# Nanobody mutations against a DUF2249 domain-containing protein

A site that mixes greasy side chains with polar groups and charges poses a chemical problem: a binder has to displace water from the first without leaving the others buried and unpartnered. The site here, made of helices and loops, belonged to a DUF2249 domain-containing protein from Ignavibacteriota, and the binder was a 126-residue nanobody. All structures and binding effects below were computed, not measured.

Target sequence: MTFTAPEWVKENKTAFEYDAQLDLMKGIHPLNFVLSKMEELQSDEIFVLKTGFVPQPLIDKMNELGYQTFTEVVSTSLFHTYIKK

Starting nanobody: QVQLQESGGGLVQAGGSLTLSCAVSGLTLSSSDTGWFRQAPGKEREFVAAIFSRDGSTYYTDSVKGRFTISRDNAKNTVFLQMNSLKPEDTAVYYCAASSYAALNPVAFEWSVRYWGQGTQVTVSS

Co-folded model of the target and the binder:
């Protein structure tokens, strides 16, 4: 199994980063914030979501909406999900 | 590898009771948050109840509080949802869910769900 980040992860600039872990631990839903930022995002830009777990339901929602995603395992408790239009 | 198998669904009259079971393999309930979601026809899947691995605490969506009870048997690696005083509005496919992350609130649980069962139909007739 080959694991390789898509080229757009390296080629496109990051426009937004959001560390959602604190909000999630407080019981704050991150989805509306993420959706709002994705609407502002340019086609050659990246939104980076940071969490302490793989946020599969959010990934699934982003893919359903037509966005592209890639999730990097940074450590056992830190994951970066890259999202583009 | 990880499998969640629901059972216990069926047809029941309003006011009746059902117990749903979720047999879990490939992960250990003592270290994994688990819960139940449901999806009614034409609606998005919604959170129903969760039981957290850390302290066994439970959470329920408002519409089921006082009527539904989530529990688990760690030795049998099985999660249960006791549904009492059923209403037609409870009609849905019920899904067992599990997280690889030990959350302490329903929002963190919802967004950390990694595994779903196939669903079991519950139909409440008026």
């Amino acid at each position: 199994m080959t694991f390789t980040a898509p080229e757009w992860v390296k080629e496109n600039k990051t426009a937004f980063e959001y560390d959602a872990q604190l909000d999630l631990m407080k019981g704050i839903h991150p989805l509306n914030f993420v959706l709002s930022k994705m609407e502002e995002l340019q086609s050659d830009e990246i939104f980076v979501l940071k969490t302490g777990f793989v946020p599969q339901p959010l990934i699934d929602k982003m893919n359903e909406l037509g966005y592209q995603t890639f999730t990097e395992v940074v450590s056992t408790s830190l994951f970066h999900t890259y999202i583009k239009k | 590898q990880v499998q969640l198998q629901e059972s216990g669904g069926g047809l029941v009259q309003a006011g009746g009771s059902l117990t749903l079971s979720c047999a879990v393999s490939g992960l250990t309930l003592s270290s994994s948050d688990t819960g139940w979601f449901r999806q009614a026809p034409g609606k998005e899947r919604e959170f129903v109840a969760a039981i957290f691995s850390r302290d066994g605490s439970t959470y329920y969506t408002d519409s089921v509080k006082g009527r539904f009870t989530i529990s688990r048997d760690n030795a049998k690696n099985t999660v249960f949802l006791q549904m009492n005083s059923l209403k037609p509005e409870d009609t849905a496919v019920y899904y067992c869910a599990a997280s690889s992350y030990a959350a302490l609130n329903p929002v963190a649980f919802e967004w950390s769900v990694r595994y779903w069962g196939q669903g079991t139909q519950v139909t409440v007739s008026s």

Residues are numbered sequentially along each chain, not by an antibody scheme. Each trial was made from and compared with the reference, meaning the best design so far. The first reference was the starting nanobody, which could not be placed reliably on the target. Mutations lay in the binder's third antigen-binding loop, CDR3, unless noted.

Trial 1. Val107 to Asn and Trp111 to Phe changed two residues whose contacts were unknown. After these mutations, the binder was predicted to hold the target more loosely than the reference did. Its placement stayed uncertain, so no contacts explained the loss, and neither mutation could be singled out.

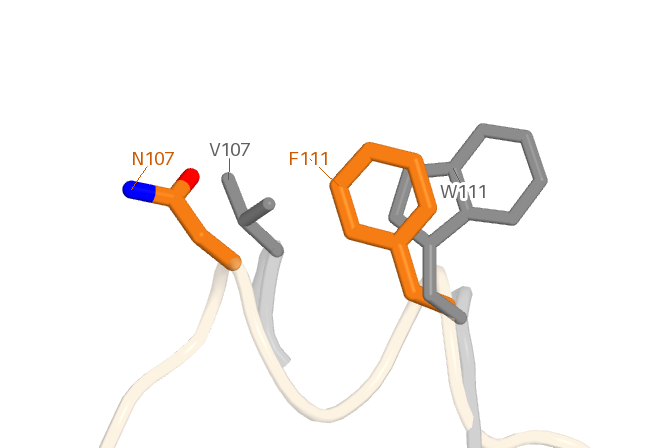
Val107 to Asn and Trp111 to Phe, with the old binder laid onto the new pose, old side chains gray, new ones orange, and no target residue (blue in other close-ups) near enough to draw. Throughout, dashed lines are the polar contacts of just the one model drawn; the text follows the consensus of the predictions, so the two can differ.

Trial 2. Ser112 to Ile replaced a small polar residue, also without known partners, with a branched hydrocarbon. Through this mutation, predicted affinity fell. No reliable binding geometry emerged to show why.

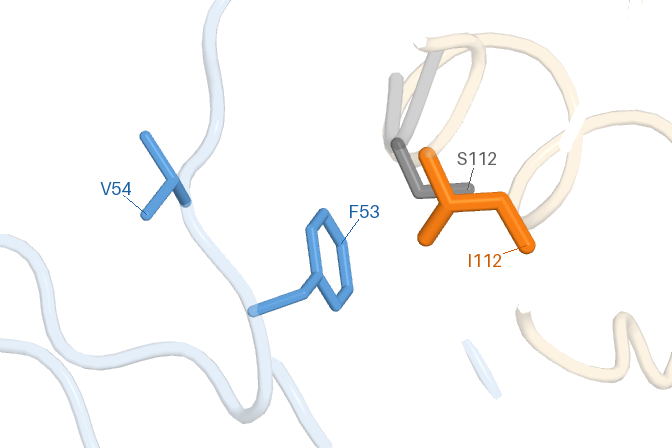
Ser112 to Ile, with target Phe53 and Val54.

Trial 3. Val107 to Ser and Trp111 to His made both side chains smaller and more polar, again with no known contacts to go on. According to the prediction, the pair made the binder worse at holding the target. The complex remained ill defined, leaving lost hydrophobic surface as only a possible cause.

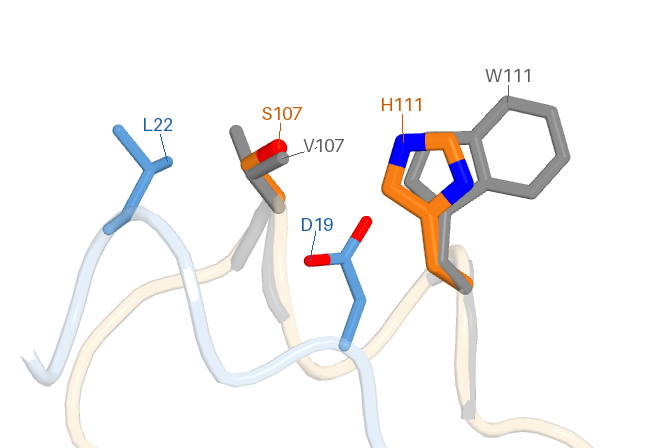
Val107 to Ser and Trp111 to His, with the old binder laid onto the new pose and target Asp19 and Leu22 drawn.

Trial 4. Ala108 to Ile enlarged a methyl side chain whose surroundings were undetermined. The mutation greatly improved predicted binding, and this design became the reference. The binder now took a definite position, with Ile108 against target Leu24, Met25 and Phe53. The larger side chain probably filled the space between these hydrophobic residues and anchored the loop.

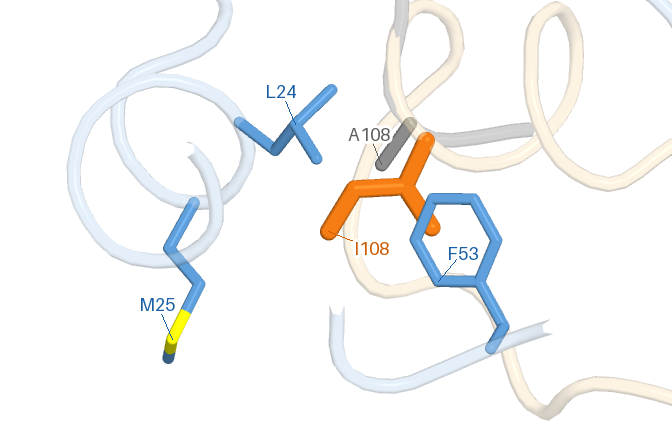
Ala108 to Ile, with target Leu24, Met25 and Phe53.

Trial 5. Tyr101 to Gln removed a ring that rested on target Phe53, while Val113 to Asn changed a residue that grazed target Gln56 and Pro57. Afterward, the modelled binder held on far more loosely than the reference. It no longer had a dependable placement. Lost aromatic packing was a plausible cause, although the two mutations were not separated.

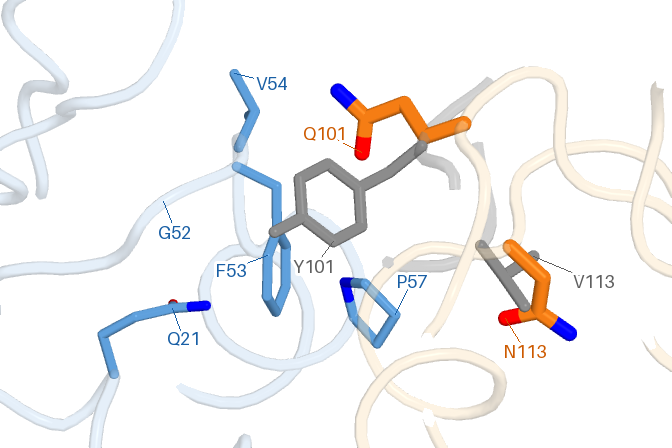
Tyr101 to Gln and Val113 to Asn, with target residues including Phe53 and Pro57.

Trial 6. Asn105 to Leu was combined with Ile108 to Leu. Asn105 had hydrogen-bonded to the backbone of target Leu24 and Met25, and Ile108 had lain against those residues and Phe53. With the binder so modified, computed affinity fell steeply. The variant could not be positioned with confidence, and this trial alone could not apportion the loss.

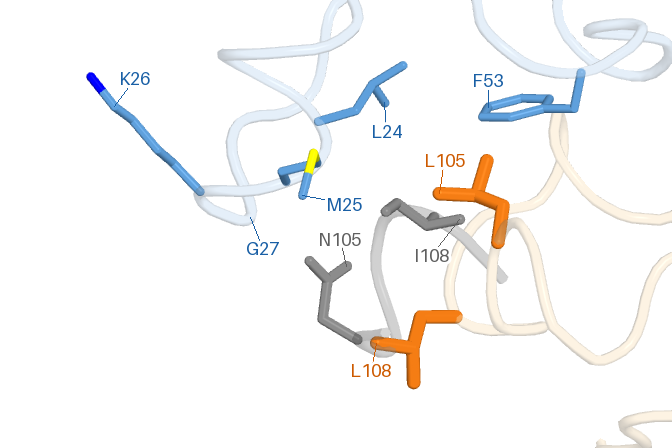
Asn105 to Leu and Ile108 to Leu, with the variant laid onto the earlier design's pose beside target Leu24, Met25 and Phe53.

Trial 7. Asn105 to Leu alone replaced the amide that bonded to the backbone of target Leu24 and Met25. By the prediction, it made the binder far worse at holding the target. Leu105 rested on target Met25, and binder Tyr101 gained contact with target Gly52. Leucine's side chain cannot form hydrogen bonds, and the new packing apparently did not make up for them.

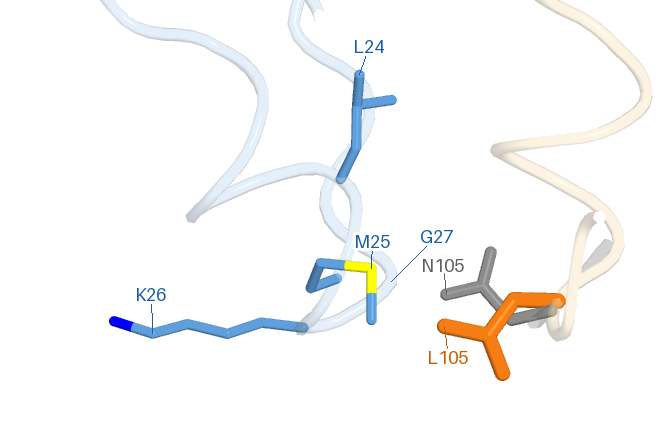
Asn105 to Leu, with target Leu24, Met25, Lys26 and Gly27.

Trial 8. Ser112 to Ala took the hydroxyl from a residue lying against target Phe53. This severely impaired predicted binding. Ala112 kept that contact, but binder Trp111 lost its hydrogen bond to target His29 and its packing against Pro57. The serine may have helped hold the loop in a shape that seated its neighbor.

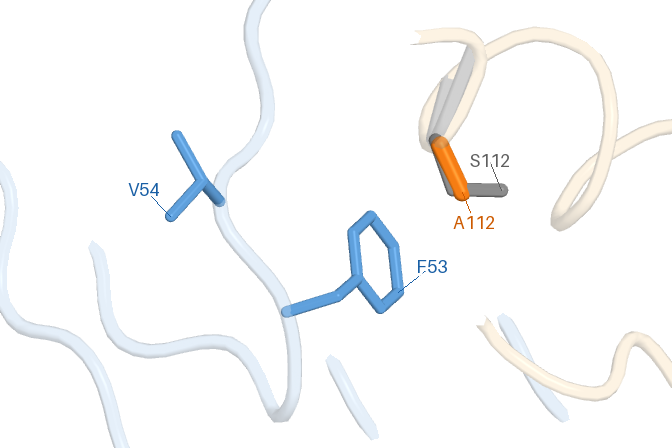
Ser112 to Ala, with target Phe53 and Val54.

Trial 9. Val107 to Phe put a large ring where valine had met target Gly27 and His29. After the mutation, the binder was expected to grip far more loosely than the reference. Its position became uncertain. The ring may have been too bulky to lie so close to the target's loop.

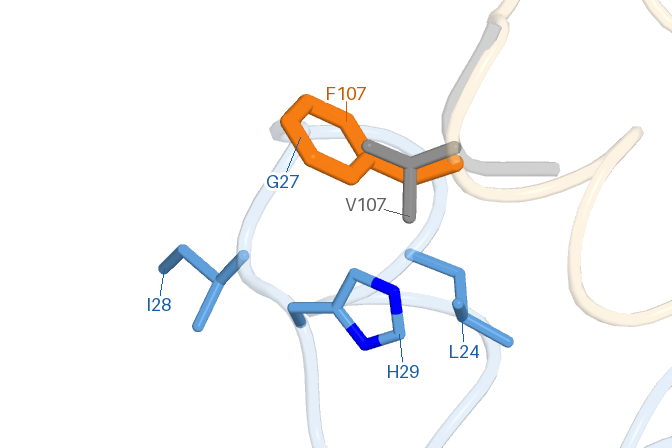
Val107 to Phe, with target Leu24, Gly27, Ile28 and His29.

Trial 10. Glu110 to Arg reversed the charge of a residue that only brushed target His29 and Pro57. Through this change, predicted affinity dropped. Arg110 brushed the same residues, so the contacts did not explain the result.

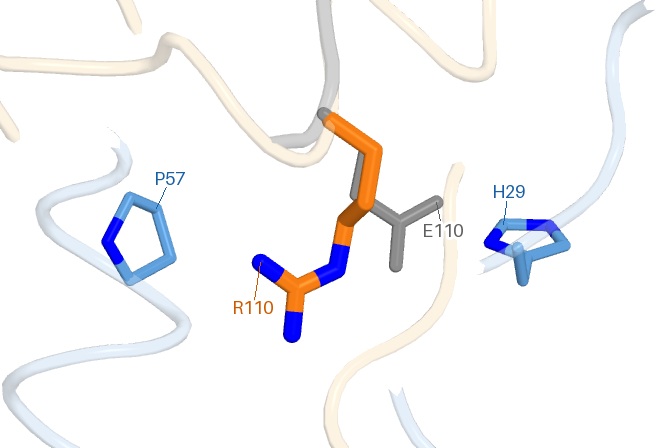
Glu110 to Arg, with target His29 and Pro57.

Trial 11. Leu104 to Phe enlarged a residue on target Met25, and Ile108 to Ala shortened the one among target Leu24, Met25 and Phe53. According to the prediction, they left the binder much worse at holding the target. Phe104 still met Met25, but Ala108 hardly reached Leu24 and Phe53, and binder Trp111 came away from target Pro57. Undoing trial 4 probably contributed, while the effect of Phe104 remained unknown.

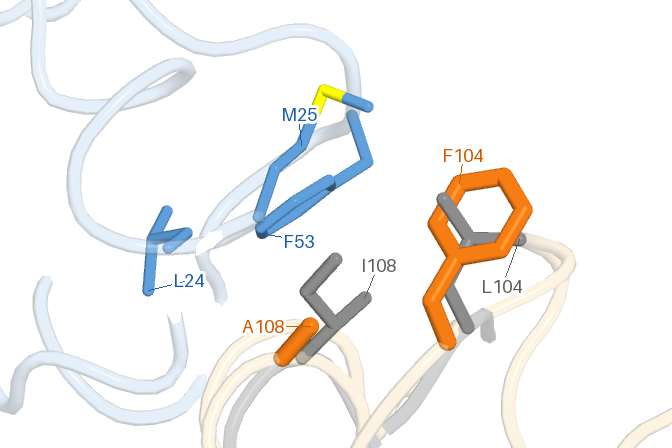
Leu104 to Phe and Ile108 to Ala, with target Leu24, Met25 and Phe53.

Trial 12. Phe52 to Leu altered a CDR2 residue with no consistent target contact, and Leu104 to Ile reshaped a side chain on target Met25. Together they improved predicted binding, and both joined Ile108 in the new reference. Leu52 likewise found no lasting partner, and Ile104 stayed on Met25. The contacts showed neither why the pair helped nor which mutation mattered.

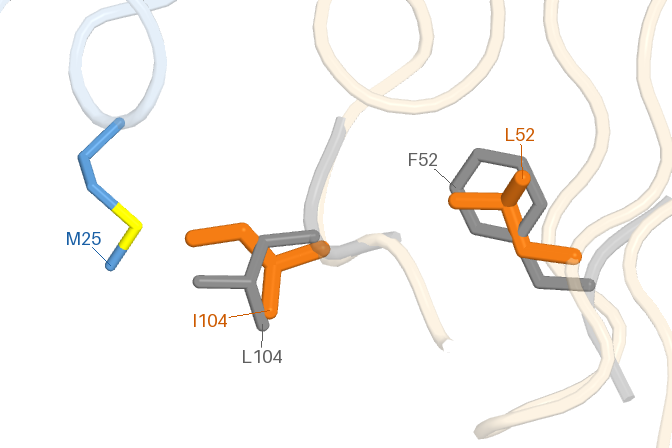
Phe52 to Leu and Leu104 to Ile, with target Met25.

Trial 13. Arg114 to Gln shortened and neutralized a side chain that leaned on target Gln56. Afterward, the binder was predicted to hold on about as tightly as the reference, which was kept. Gln114 made no persistent contact, suggesting that the arginine's contact had contributed little.

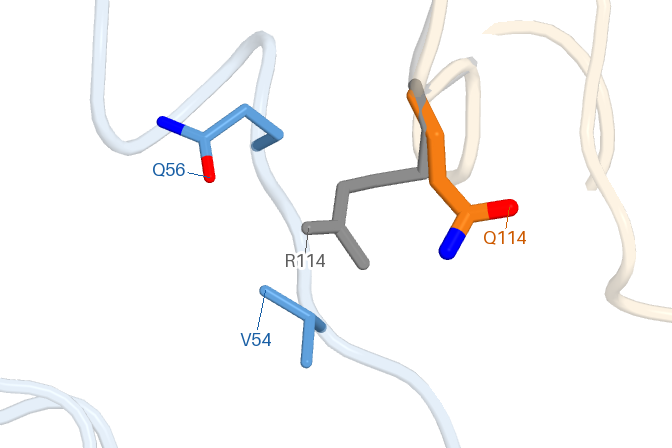
Arg114 to Gln, with target Val54 and Gln56.

Trial 14. Val107 to Leu added a carbon to the side chain against target Gly27 and His29. With this mutation, computed affinity fell sharply. Leu107 kept both contacts and also reached target Leu24 and Ile28, but binder Trp111 lost its hydrogen bond to His29 and its contact with Pro57. The longer side chain seemed to gain its packing at the tryptophan's expense.

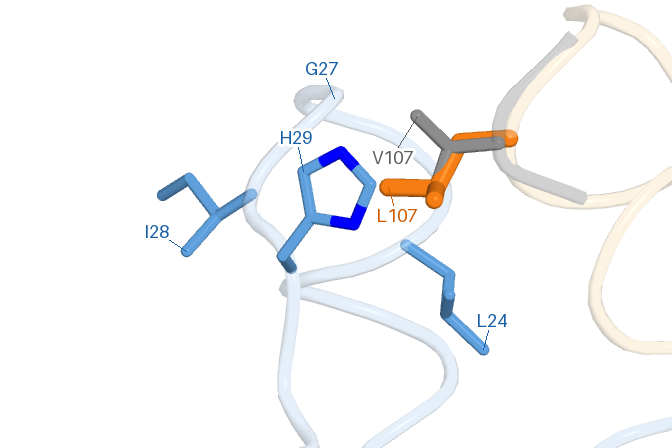
Val107 to Leu, with target Leu24, Gly27, Ile28 and His29.

Trial 15. Val107 to Ser trimmed the residue on target Gly27 and His29, and Ile108 to Ala trimmed the one on target Leu24, Met25 and Phe53. In the prediction, the binder became far worse at holding the target. It had no well-defined placement, plausibly because too little hydrophobic surface remained to anchor the loop. Each mutation's share was unresolved.

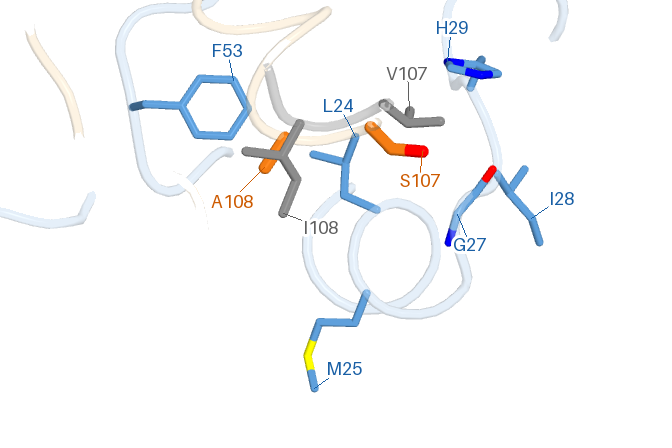
Val107 to Ser and Ile108 to Ala, with target residues including Leu24, Met25, His29 and Phe53.

Trial 16. Glu110 to Lys reversed a charge in light contact with target His29 and Pro57, and Ser112 to Ile added bulk against target Phe53. The pair greatly impaired predicted binding. No trustworthy geometry remained to inspect, but the result agreed with the earlier losses from arginine at 110 and isoleucine at 112.

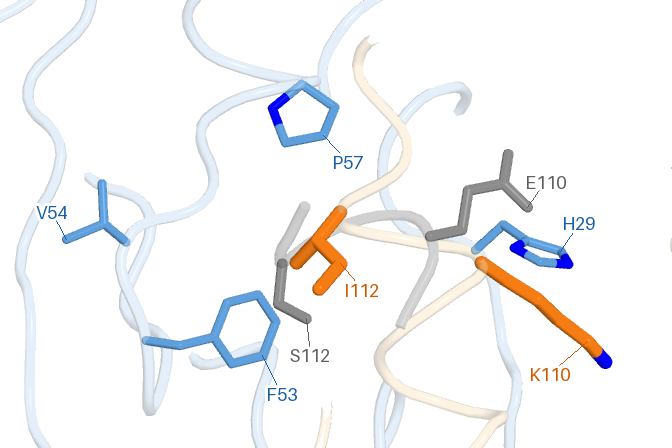
Glu110 to Lys and Ser112 to Ile, with target His29, Phe53, Val54 and Pro57.

The best design overall came from trial 12. It carried Phe52 to Leu, Leu104 to Ile and Ala108 to Ile, had a confidently modelled interface, and was predicted to bind far better than the starting nanobody.

Final sequence: QVQLQESGGGLVQAGGSLTLSCAVSGLTLSSSDTGWFRQAPGKEREFVAAILSRDGSTYYTDSVKGRFTISRDNAKNTVFLQMNSLKPEDTAVYYCAASSYAAINPVIFEWSVRYWGQGTQVTVSS

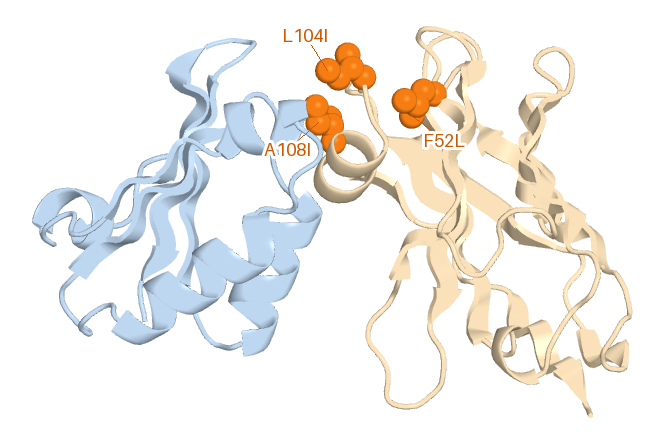
The whole final complex, with the target pale blue, the binder pale orange and the side chains that differ from the start as orange spheres.

For this target, the predictions favored a closely fitted, largely hydrophobic CDR3. The clearest gain came from isoleucine at binder position 108, bridging target Leu24, Met25 and Phe53. Binder Trp111 spread its large ring over target Leu24, Pro30, Leu31, Phe53, Pro57 and Leu58 and hydrogen-bonded to His29. Around these, the predictions favored a hydrogen-bonding asparagine at 105, a compact valine at 107 and a small polar serine at 112. An aromatic residue at 101 and an aliphatic one at 104 added packing, although these positions, like 111, were changed only in paired mutations. Framework Glu44, never mutated, formed a salt bridge with target Lys61 while lying near the like charge of target Glu64.

The predictions disfavored shrinking 108, trading the amide at 105 for hydrocarbon, enlarging 107, removing the hydroxyl at 112 and placing a positive residue at 110. Extra packing did not pay when it came with the loss of the hydrogen bonds made by binder Asn105 or Trp111.